The target is a CheW-like domain protein from Candidatus Berkiella aquae. Its binding site combines the start of the chain with several strands, helices and loops, and mixes hydrophobic and polar side chains.

Target sequence: MVMSMIDCNILAFKGNYYLLPTLAIAQAIILPGEYNVNIHSPFLGFYDWQNLKVPIVTFDLLPVQGKLRQPKIAILHGLPQNGNLSILATLFDGRARRIQLNEENLIWADESQMLATVTIQKENIDVVIVDLQKLSMQANQLAMMSVTQITK

The starting design is a helical minibinder of 90 residues: MRRRRRRDEEERSAEALMSLFLAQVRINIYNQADELTVEEIDELIDKARSVLRSFRRRRGGNSERVNELMRDLERAIEELEELKRRKRRR

Predicted starting complex, target first:
């Protein structure tokens, strides 16, 4: 079994579940109740992390559309384009679940749509497979567009 | 009426696992290179080559997405080999 096991986390956001490798998560941070984010844009601003200004985006690249109740941030290792490293952050609103993914508990997948169904403790859960390279590219693009709109 | 798993569903599951495995390999290369030992690099290379062999044996070919992933994994192996060479030179 060449790919018998991949350590993954499942993060919840807006009633959906997002699957990504555990190694992609650099840190999970519980935000203070008074930390404000822009909830009307898929780009929620920057988070200061280890002397970096890390862009915060939503997993689905859509605005949150409503009030956040104590959101959590996952700092993610994006995947580089042309050799450049990329760090981004996403929001999640639940406990991160862990799964050791293999052919037995990956019930169904459609790689072209980045969708799958996985089994945890005999329960089937529909997940979106996170495309880290695409998400990091779009996070940078959204952050750049927001800065450009502010400047004259 | 009988429930059964289609072989194409199993193959798509293997493709999704390949995508996640490649992401892990790339994170190791780009974010943990200094911490990897030569032994750990060899293990990653061996595992990556085994994944490539599995997909090369597939009847009926692979999708364009899978071919892209395979090319990316081949590049990752080359980067791991170069990293191993640098560590051996000290």
């Amino acid at each position: 079994m060449v790919m018998s096991m991949i350590d993954c986390n499942i993060l919840a956001f807006k009633g959906n579940y997002y699957l990504l490798p555990t190694l992609a998560i650099a840190q999970a941070i519980i935000l203070p109740g008074e930390y404000n984010v822009n909830i009307h844009s898929p780009f929620l601003g920057f988070y200061d992390w280890q002397n970096l200004k890390v862009p915060i985006v939503t997993f689905d690249l859509l605005p949150v559309q409503g009030k956040l109740r104590q959101p959590k941030i996952a700092i993610l290792h994006g995947l580089p384009q042309n050799g450049n490293l990329s760090i981004l952050a996403t929001l999640f609103d639940g406990r991160a679940r862990r799964i050791q993914l293999n052919e037995e508990n990956l019930i169904w997948a459609d790689e072209s749509q980045m969708l799958a169904t996985v089994t945890i403790q005999k329960e089937n859960i529909d997940v979106v497979i996170v495309d880290l390279q695409k998400l990091s590219m779009q996070a940078n693009q959204l952050a750049m567009m927001s800065v450009t709109q502010i400047t004259k | 009426m009988r429930r059964r798993r289609r072989r194409d569903e199993e193959e798509r599951s293997a493709e999704a696992l390949m995508s996640l495995f490649l992401a892990q390999v790339r994170i190791n290369i780009y974010n943990q290179a200094d911490e990897l030992t030569v032994e750990e690099i060899d293990e990653l290379i061996d595992k990556a080559r085994s994944v490539l062999r599995s997909f090369r044996r597939r009847r009926g070919g692979n999708s364009e997405r899978v071919n892209e992933l395979m090319r990316d994994l081949e590049r990752a192996i080359e980067e791991l080999e170069e990293l191993k060479r640098r560590k051996r030179r000290r």

The binder's first helix lies along the site, with its second helix near the target's N-terminus. All structures and outcomes here are computed predictions, plausible but never measured. Each trial mutates the template, meaning the best design so far, and mutations carry forward only when they improve on it.

The first trial makes Glu9→Arg in the binder's first helix, where the glutamate has no stable partner on the target. The variant is predicted to preserve affinity. Arg9 rests against target Trp108, and binder Arg12 meets target Asp110, but these additions apparently count for little. The starting design remains the template.

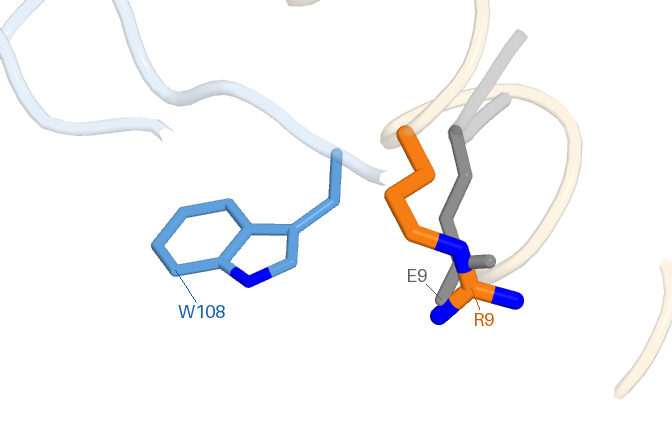
Glu9→Arg beside target Trp108, with the old side chain in gray, the new one in orange and target residues in blue. In every panel, a dashed line is a polar contact in that particular model; the text counts only contacts that most of the models share.

Next come Arg12→Val, Leu17→Ile and Ile27→Leu together. Arg12 grazes target Trp108 and Ala109, Leu17 nestles among target Met3, Ile6, Leu101, Asn102, Glu103 and Leu106, and Ile27 lies on target Leu23 and Ala24. Predicted binding trails that of the template. Val12 meets target Ala109 and Asp110, and Leu27 reaches more of the surface, but Ile17 loses target Met3 and Leu101. The second helix also lets go of Met3. Looser packing there may be the cost, though no single mutation can be blamed.

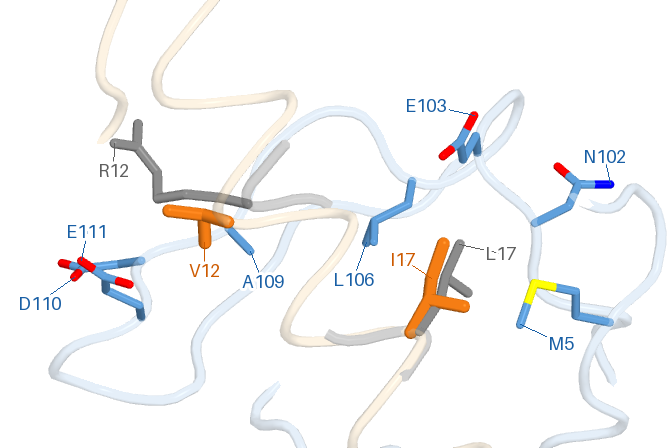
Leu17→Ile and Arg12→Val with target residues including Glu103, Leu106, Ala109 and Asp110.

Ala14→His enlarges a binder residue that only brushes target Met3 and Glu103. The modeled complex suggests that binding is about unchanged. His14 touches target Met1 and hydrogen-bonds to Glu103, while binder Phe55 loses target Met3, so gain and loss may cancel.

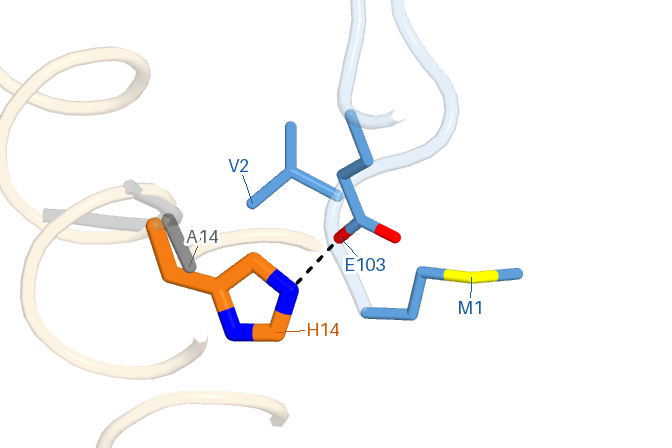
Ala14→His with target Met1, Val2 and Glu103.

Another trial combines Leu17→Arg, Leu20→Phe and Gln24→Leu. Binder Leu17 and Leu20 both press on target Ile6, Leu20 also meets target Pro21, and Gln24 skims target Ile6, Asp7 and Leu23. The predicted interaction loses a great deal of strength against the template. The binder can no longer be placed reliably, so there are no new contacts to read. Adding charge and bulk to a hydrophobic patch is a plausible cause, but the effects cannot be separated here.

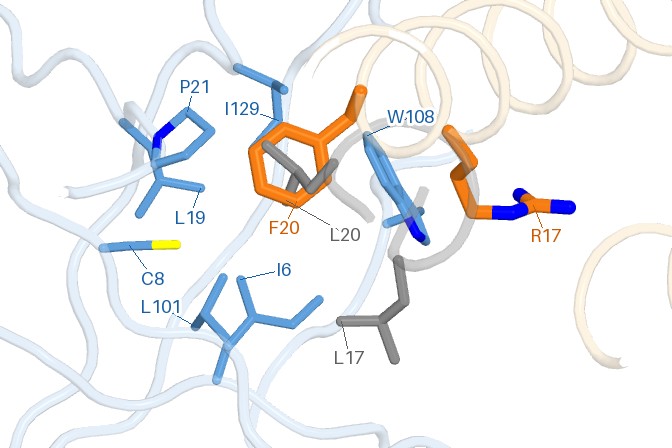
Leu20→Phe and Leu17→Arg with target residues including Ile6, Cys8, Pro21 and Leu101.

Phe55→Pro changes a residue of the binder's second helix that leans on target Met3. The predicted consequence is weaker binding. Pro55 makes no lasting contact with the target. Losing the aromatic ring probably matters, and proline, which lacks a backbone amide hydrogen, may also disturb the helix.

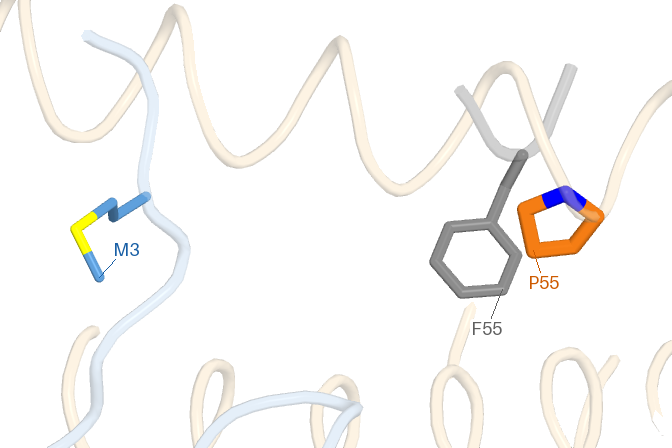
Phe55→Pro with target Met3.

Leu20→Lys alters just the binder leucine that sits on target Ile6 and Pro21. With this mutation, the modeled association deteriorates sharply, and no dependable bound arrangement emerges. The likely reason is that this hydrophobic spot fits leucine closely, whereas a longer, charged lysine would have to shed water with no acidic partner in return.

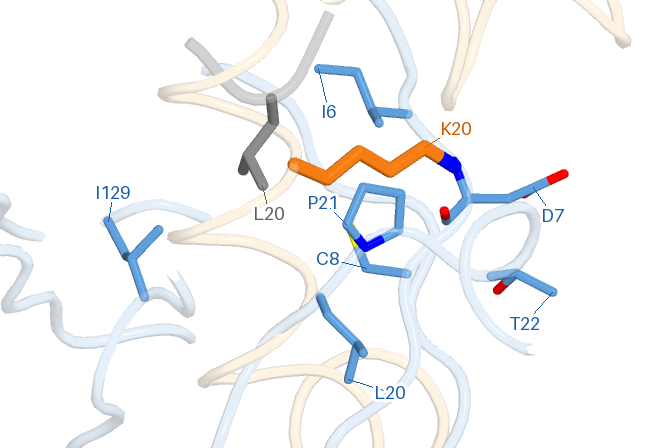
Leu20→Lys, laid onto the template's pose, with target residues including Ile6, Cys8, Pro21 and Ile129.

Farther along the first helix, Arg26→Asn shortens a side chain that lies against target Leu79. The variant is predicted to lower affinity greatly, and its position on the target is uncertain. Arginine's long stem can cover a hydrophobic neighbor while its charged tip stays exposed, and asparagine probably lacks the reach.

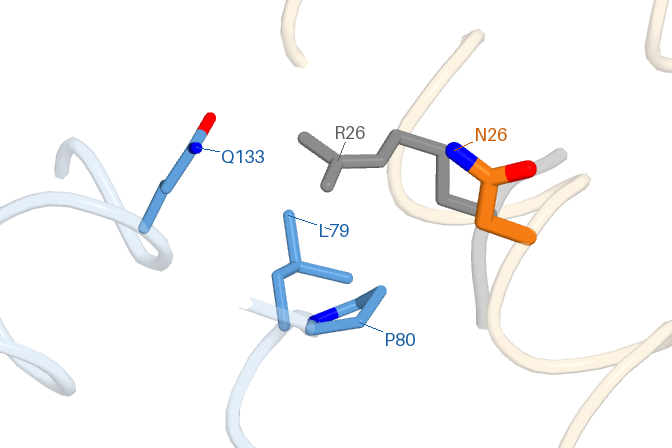
Arg26→Asn with target Leu79, Pro80 and Gln133.

Ala23→Gln replaces a small binder residue that scarcely reaches target Pro21 and Leu79. Predicted binding surpasses that of the template. Gln23 fits against target Leu79, Leu115 and Leu132 and hydrogen-bonds to the backbone of Val130 and Leu132. It seems to fill spare room while giving that backbone a polar partner. Elsewhere, binder Arg12 settles on target Trp108 and forms a salt bridge with Glu111, and binder Ser13 bonds to the Trp108 backbone, although some packing against target Leu101 and Leu106 is lost. This variant becomes the template.

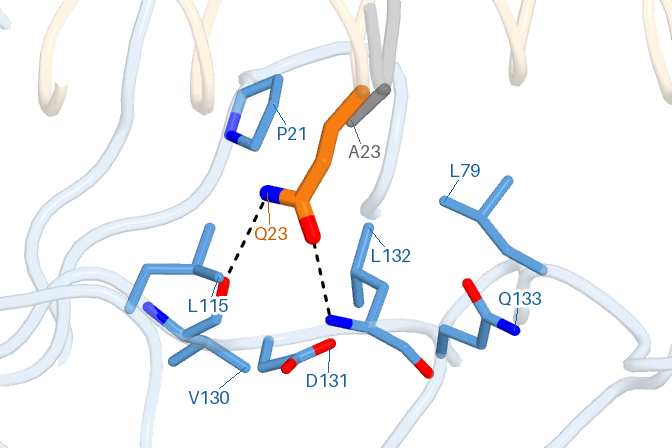
Ala23→Gln with target residues including Leu79, Leu115, Val130 and Leu132.

Phe55→Leu is made on this new template, in which binder Phe55 has no steady hold on the target. The model suggests that the mutation loosens binding. Leu55 has no stable contact either, and the first helix both gains and loses some packing. The contacts do not explain the result, though the ring may help support the binder's own structure.

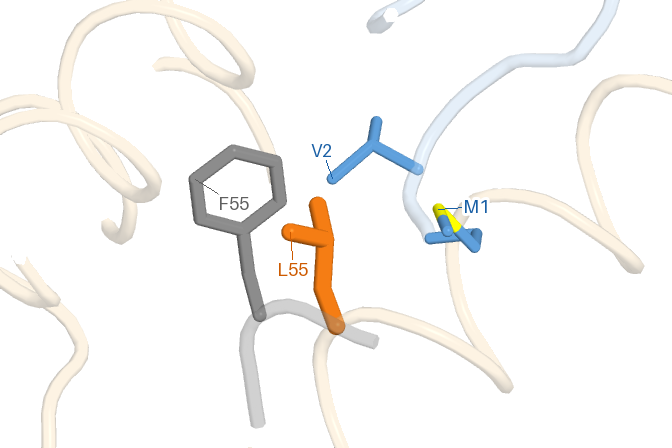
Phe55→Leu with target Met1 and Val2.

Leu20→Phe is now tried alone, at a binder position touching target Ile6, Cys8 and Pro21. The computed interaction loses much of the template's strength. The ring keeps those partners and adds the target's Leu19, Leu20 and Ile129, yet binder Leu17 loses target Ile6, and binder Gln23 loses target Leu79 and Leu115. An oversized side chain may prop its neighbors away from the surface. Together with the lysine result, this suggests that both size and hydrophobicity matter here.

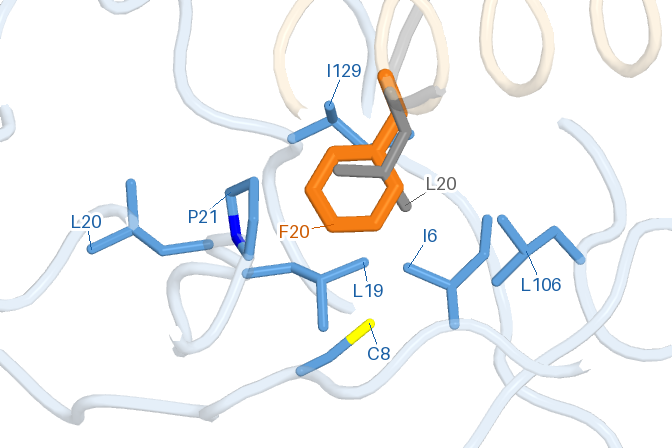
Binder Leu20→Phe with target residues including Ile6, Cys8, Leu19, Pro21 and Ile129.

The next trial joins Glu9→Gln, Leu17→Ile and Arg26→His. In the template, Glu9 touches target Ile107, Leu17 touches target Met3, Ile6, Asn102 and Glu103, and Arg26 touches target Leu79. Binding is predicted to worsen. Gln9 adds a hydrogen bond to the backbone of target Trp108 and His26 keeps target Leu79, but Ile17 trades target Met3 and Asn102 for Leu106, and binder Gln23 slips off Leu79. Both variants carrying Ile17 fare worse, although neither isolates it.

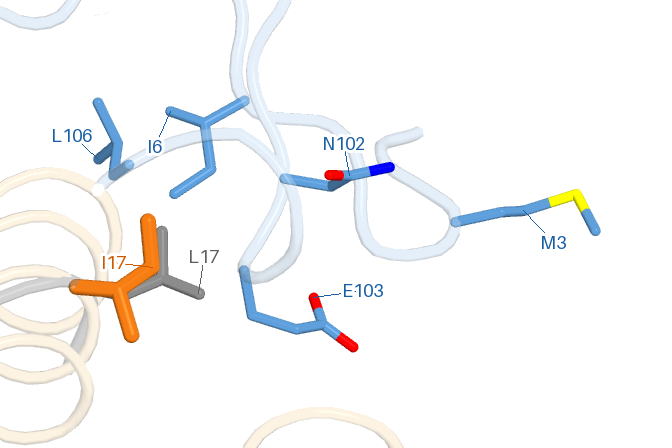
Leu17→Ile with target Met3, Ile6, Asn102, Glu103 and Leu106.

Arg12→Val, on its own, replaces the arginine that lies on target Trp108 and pairs with Glu111. With valine there, the modeled association seems to deteriorate. Val12 touches target Ala109 and Asp110 instead, binder Ser13 loses its hydrogen bond, and binder Leu20 loses target Ile6 and Cys8. A short, neutral side chain cannot supply the salt bridge, and gains elsewhere apparently fail to compensate.

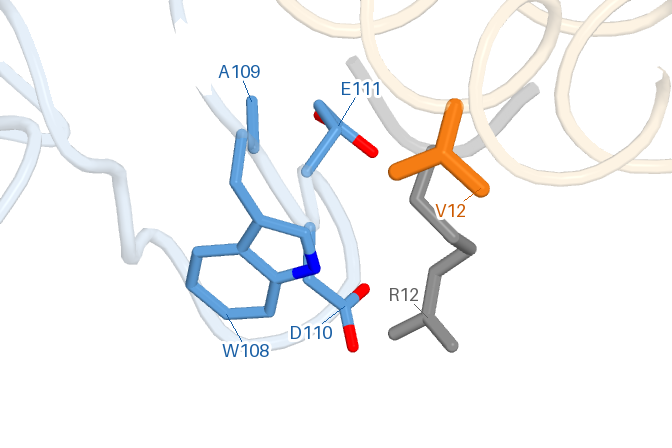
Arg12→Val with target Trp108, Ala109, Asp110 and Glu111.

Leu17→Lys changes the binder residue lying among target Met3, Ile6, Asn102 and Glu103. The variant is predicted to lower affinity. Lys17 forms a salt bridge with target Glu103 and retains some hydrophobic packing, but binder Arg12 and Ser13 lose their grip around target Trp108 and Glu111. The new charge pair probably does not repay that loss and the cost of partly burying a lysine.

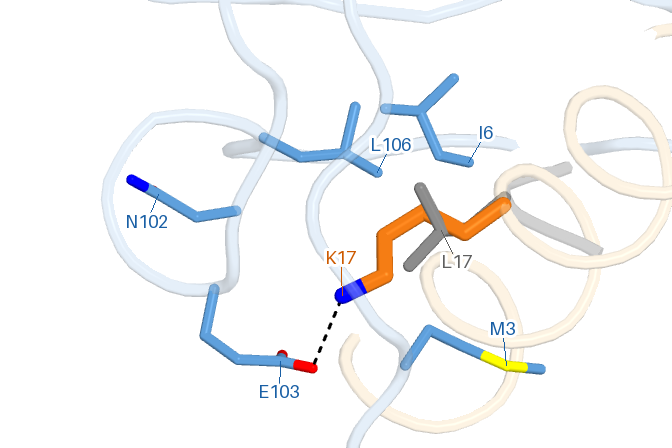
Leu17→Lys with target Met3, Ile6, Asn102, Glu103 and Leu106.

Near the end of the first helix, Asn31→His replaces a residue that hydrogen-bonds to target His77 and also touches Leu85. Computed binding exceeds that of the template. His31 lies against target His77 and hydrogen-bonds to the backbone of Gly78. Histidine may suit this spot because it offers a flat packing surface as well as polar nitrogens. The template now carries Gln23 and His31.

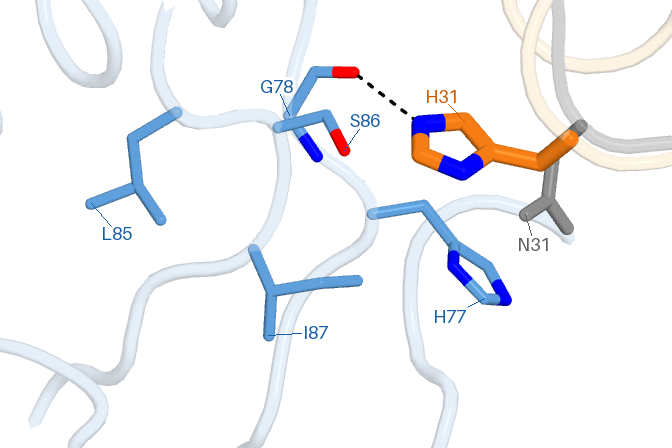
Asn31→His with target His77, Gly78, Leu85, Ser86 and Ile87.

Ser54→Arg lengthens a second-helix residue in only glancing contact with target Met1 and Val2. The modeled complex suggests little change in binding. Arg54 forms a salt bridge with target Glu103, while binder Phe21 loses target Met3. Salt bridges open to water often add little, which may be the case here, and Ser54 stays.

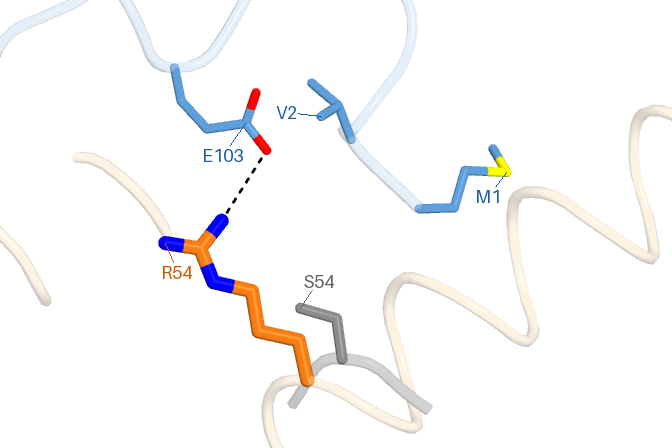
Ser54→Arg with target Met1, Val2 and Glu103.

Leu17→Phe, Gln24→Glu and Ile29→Val are tried together. Leu17 contacts target Met3, Ile6, Asn102 and Glu103, Gln24 lightly touches target Ile6, Asp7, Pro21 and Leu23, and Ile29 has no regular target partner. The predicted interaction gains strength over the template. Phe17 spreads across target Val2, Ile6, Asn102, Glu103 and Leu106, Glu24 settles on target Ile6 and Pro21, and Val29 stays out of the interface. Binder Lys47 bonds to the backbone of target Met5 and binder Arg58 pairs with target Glu103, while contacts with Met3 disappear. Fuller packing around target Ile6 is a reasonable explanation, but the credit belongs to the set, and all three mutations are kept.

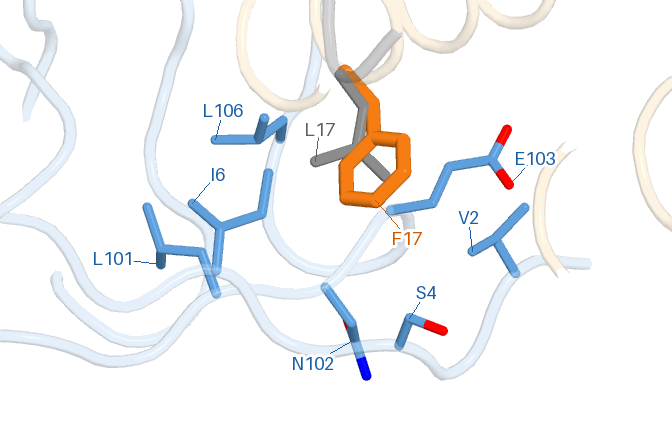
Leu17→Phe with target residues including Val2, Ile6, Asn102, Glu103 and Leu106.

That variant is the best overall and is predicted to bind far better than the starting design. It carries Leu17→Phe, Ala23→Gln, Gln24→Glu, Ile29→Val and Asn31→His.

Final sequence: MRRRRRRDEEERSAEAFMSLFLQEVRINVYHQADELTVEEIDELIDKARSVLRSFRRRRGGNSERVNELMRDLERAIEELEELKRRKRRR

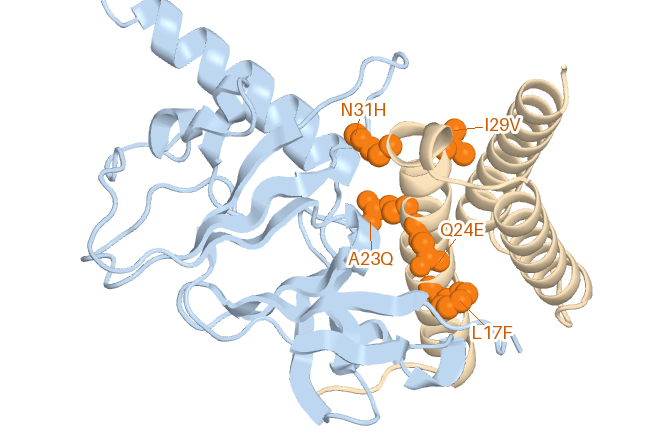
The final complex, with the target in pale blue, the binder in pale orange and side chains that differ from the start as orange spheres.

For this target, the predictions favor a helix with a hydrophobic center and polar anchors on either side. At the center, they favor leucine at binder position 20, against target Ile6, Cys8, Pro21 and Ile129. Flanking it are a large hydrophobic residue at 17, with phenylalanine in the best combination, and isoleucine at 27, which is never tested alone. On one side, binder Arg12 and Ser13 hold the region of target Trp108 and Glu111. On the other, glutamine at 23 and histidine at 31 bond to the target's backbone, and a long arginine at 26 covers target Leu79. In the second helix, phenylalanine is preferred at 55.

The predictions disfavor lysine at binder positions 17 and 20, the bulk of phenylalanine at 20, short replacements for the arginines at 12 and 26, and proline or leucine at 55. They also give little reason to add a contact or salt bridge for its own sake, particularly when it pulls neighboring residues off the target.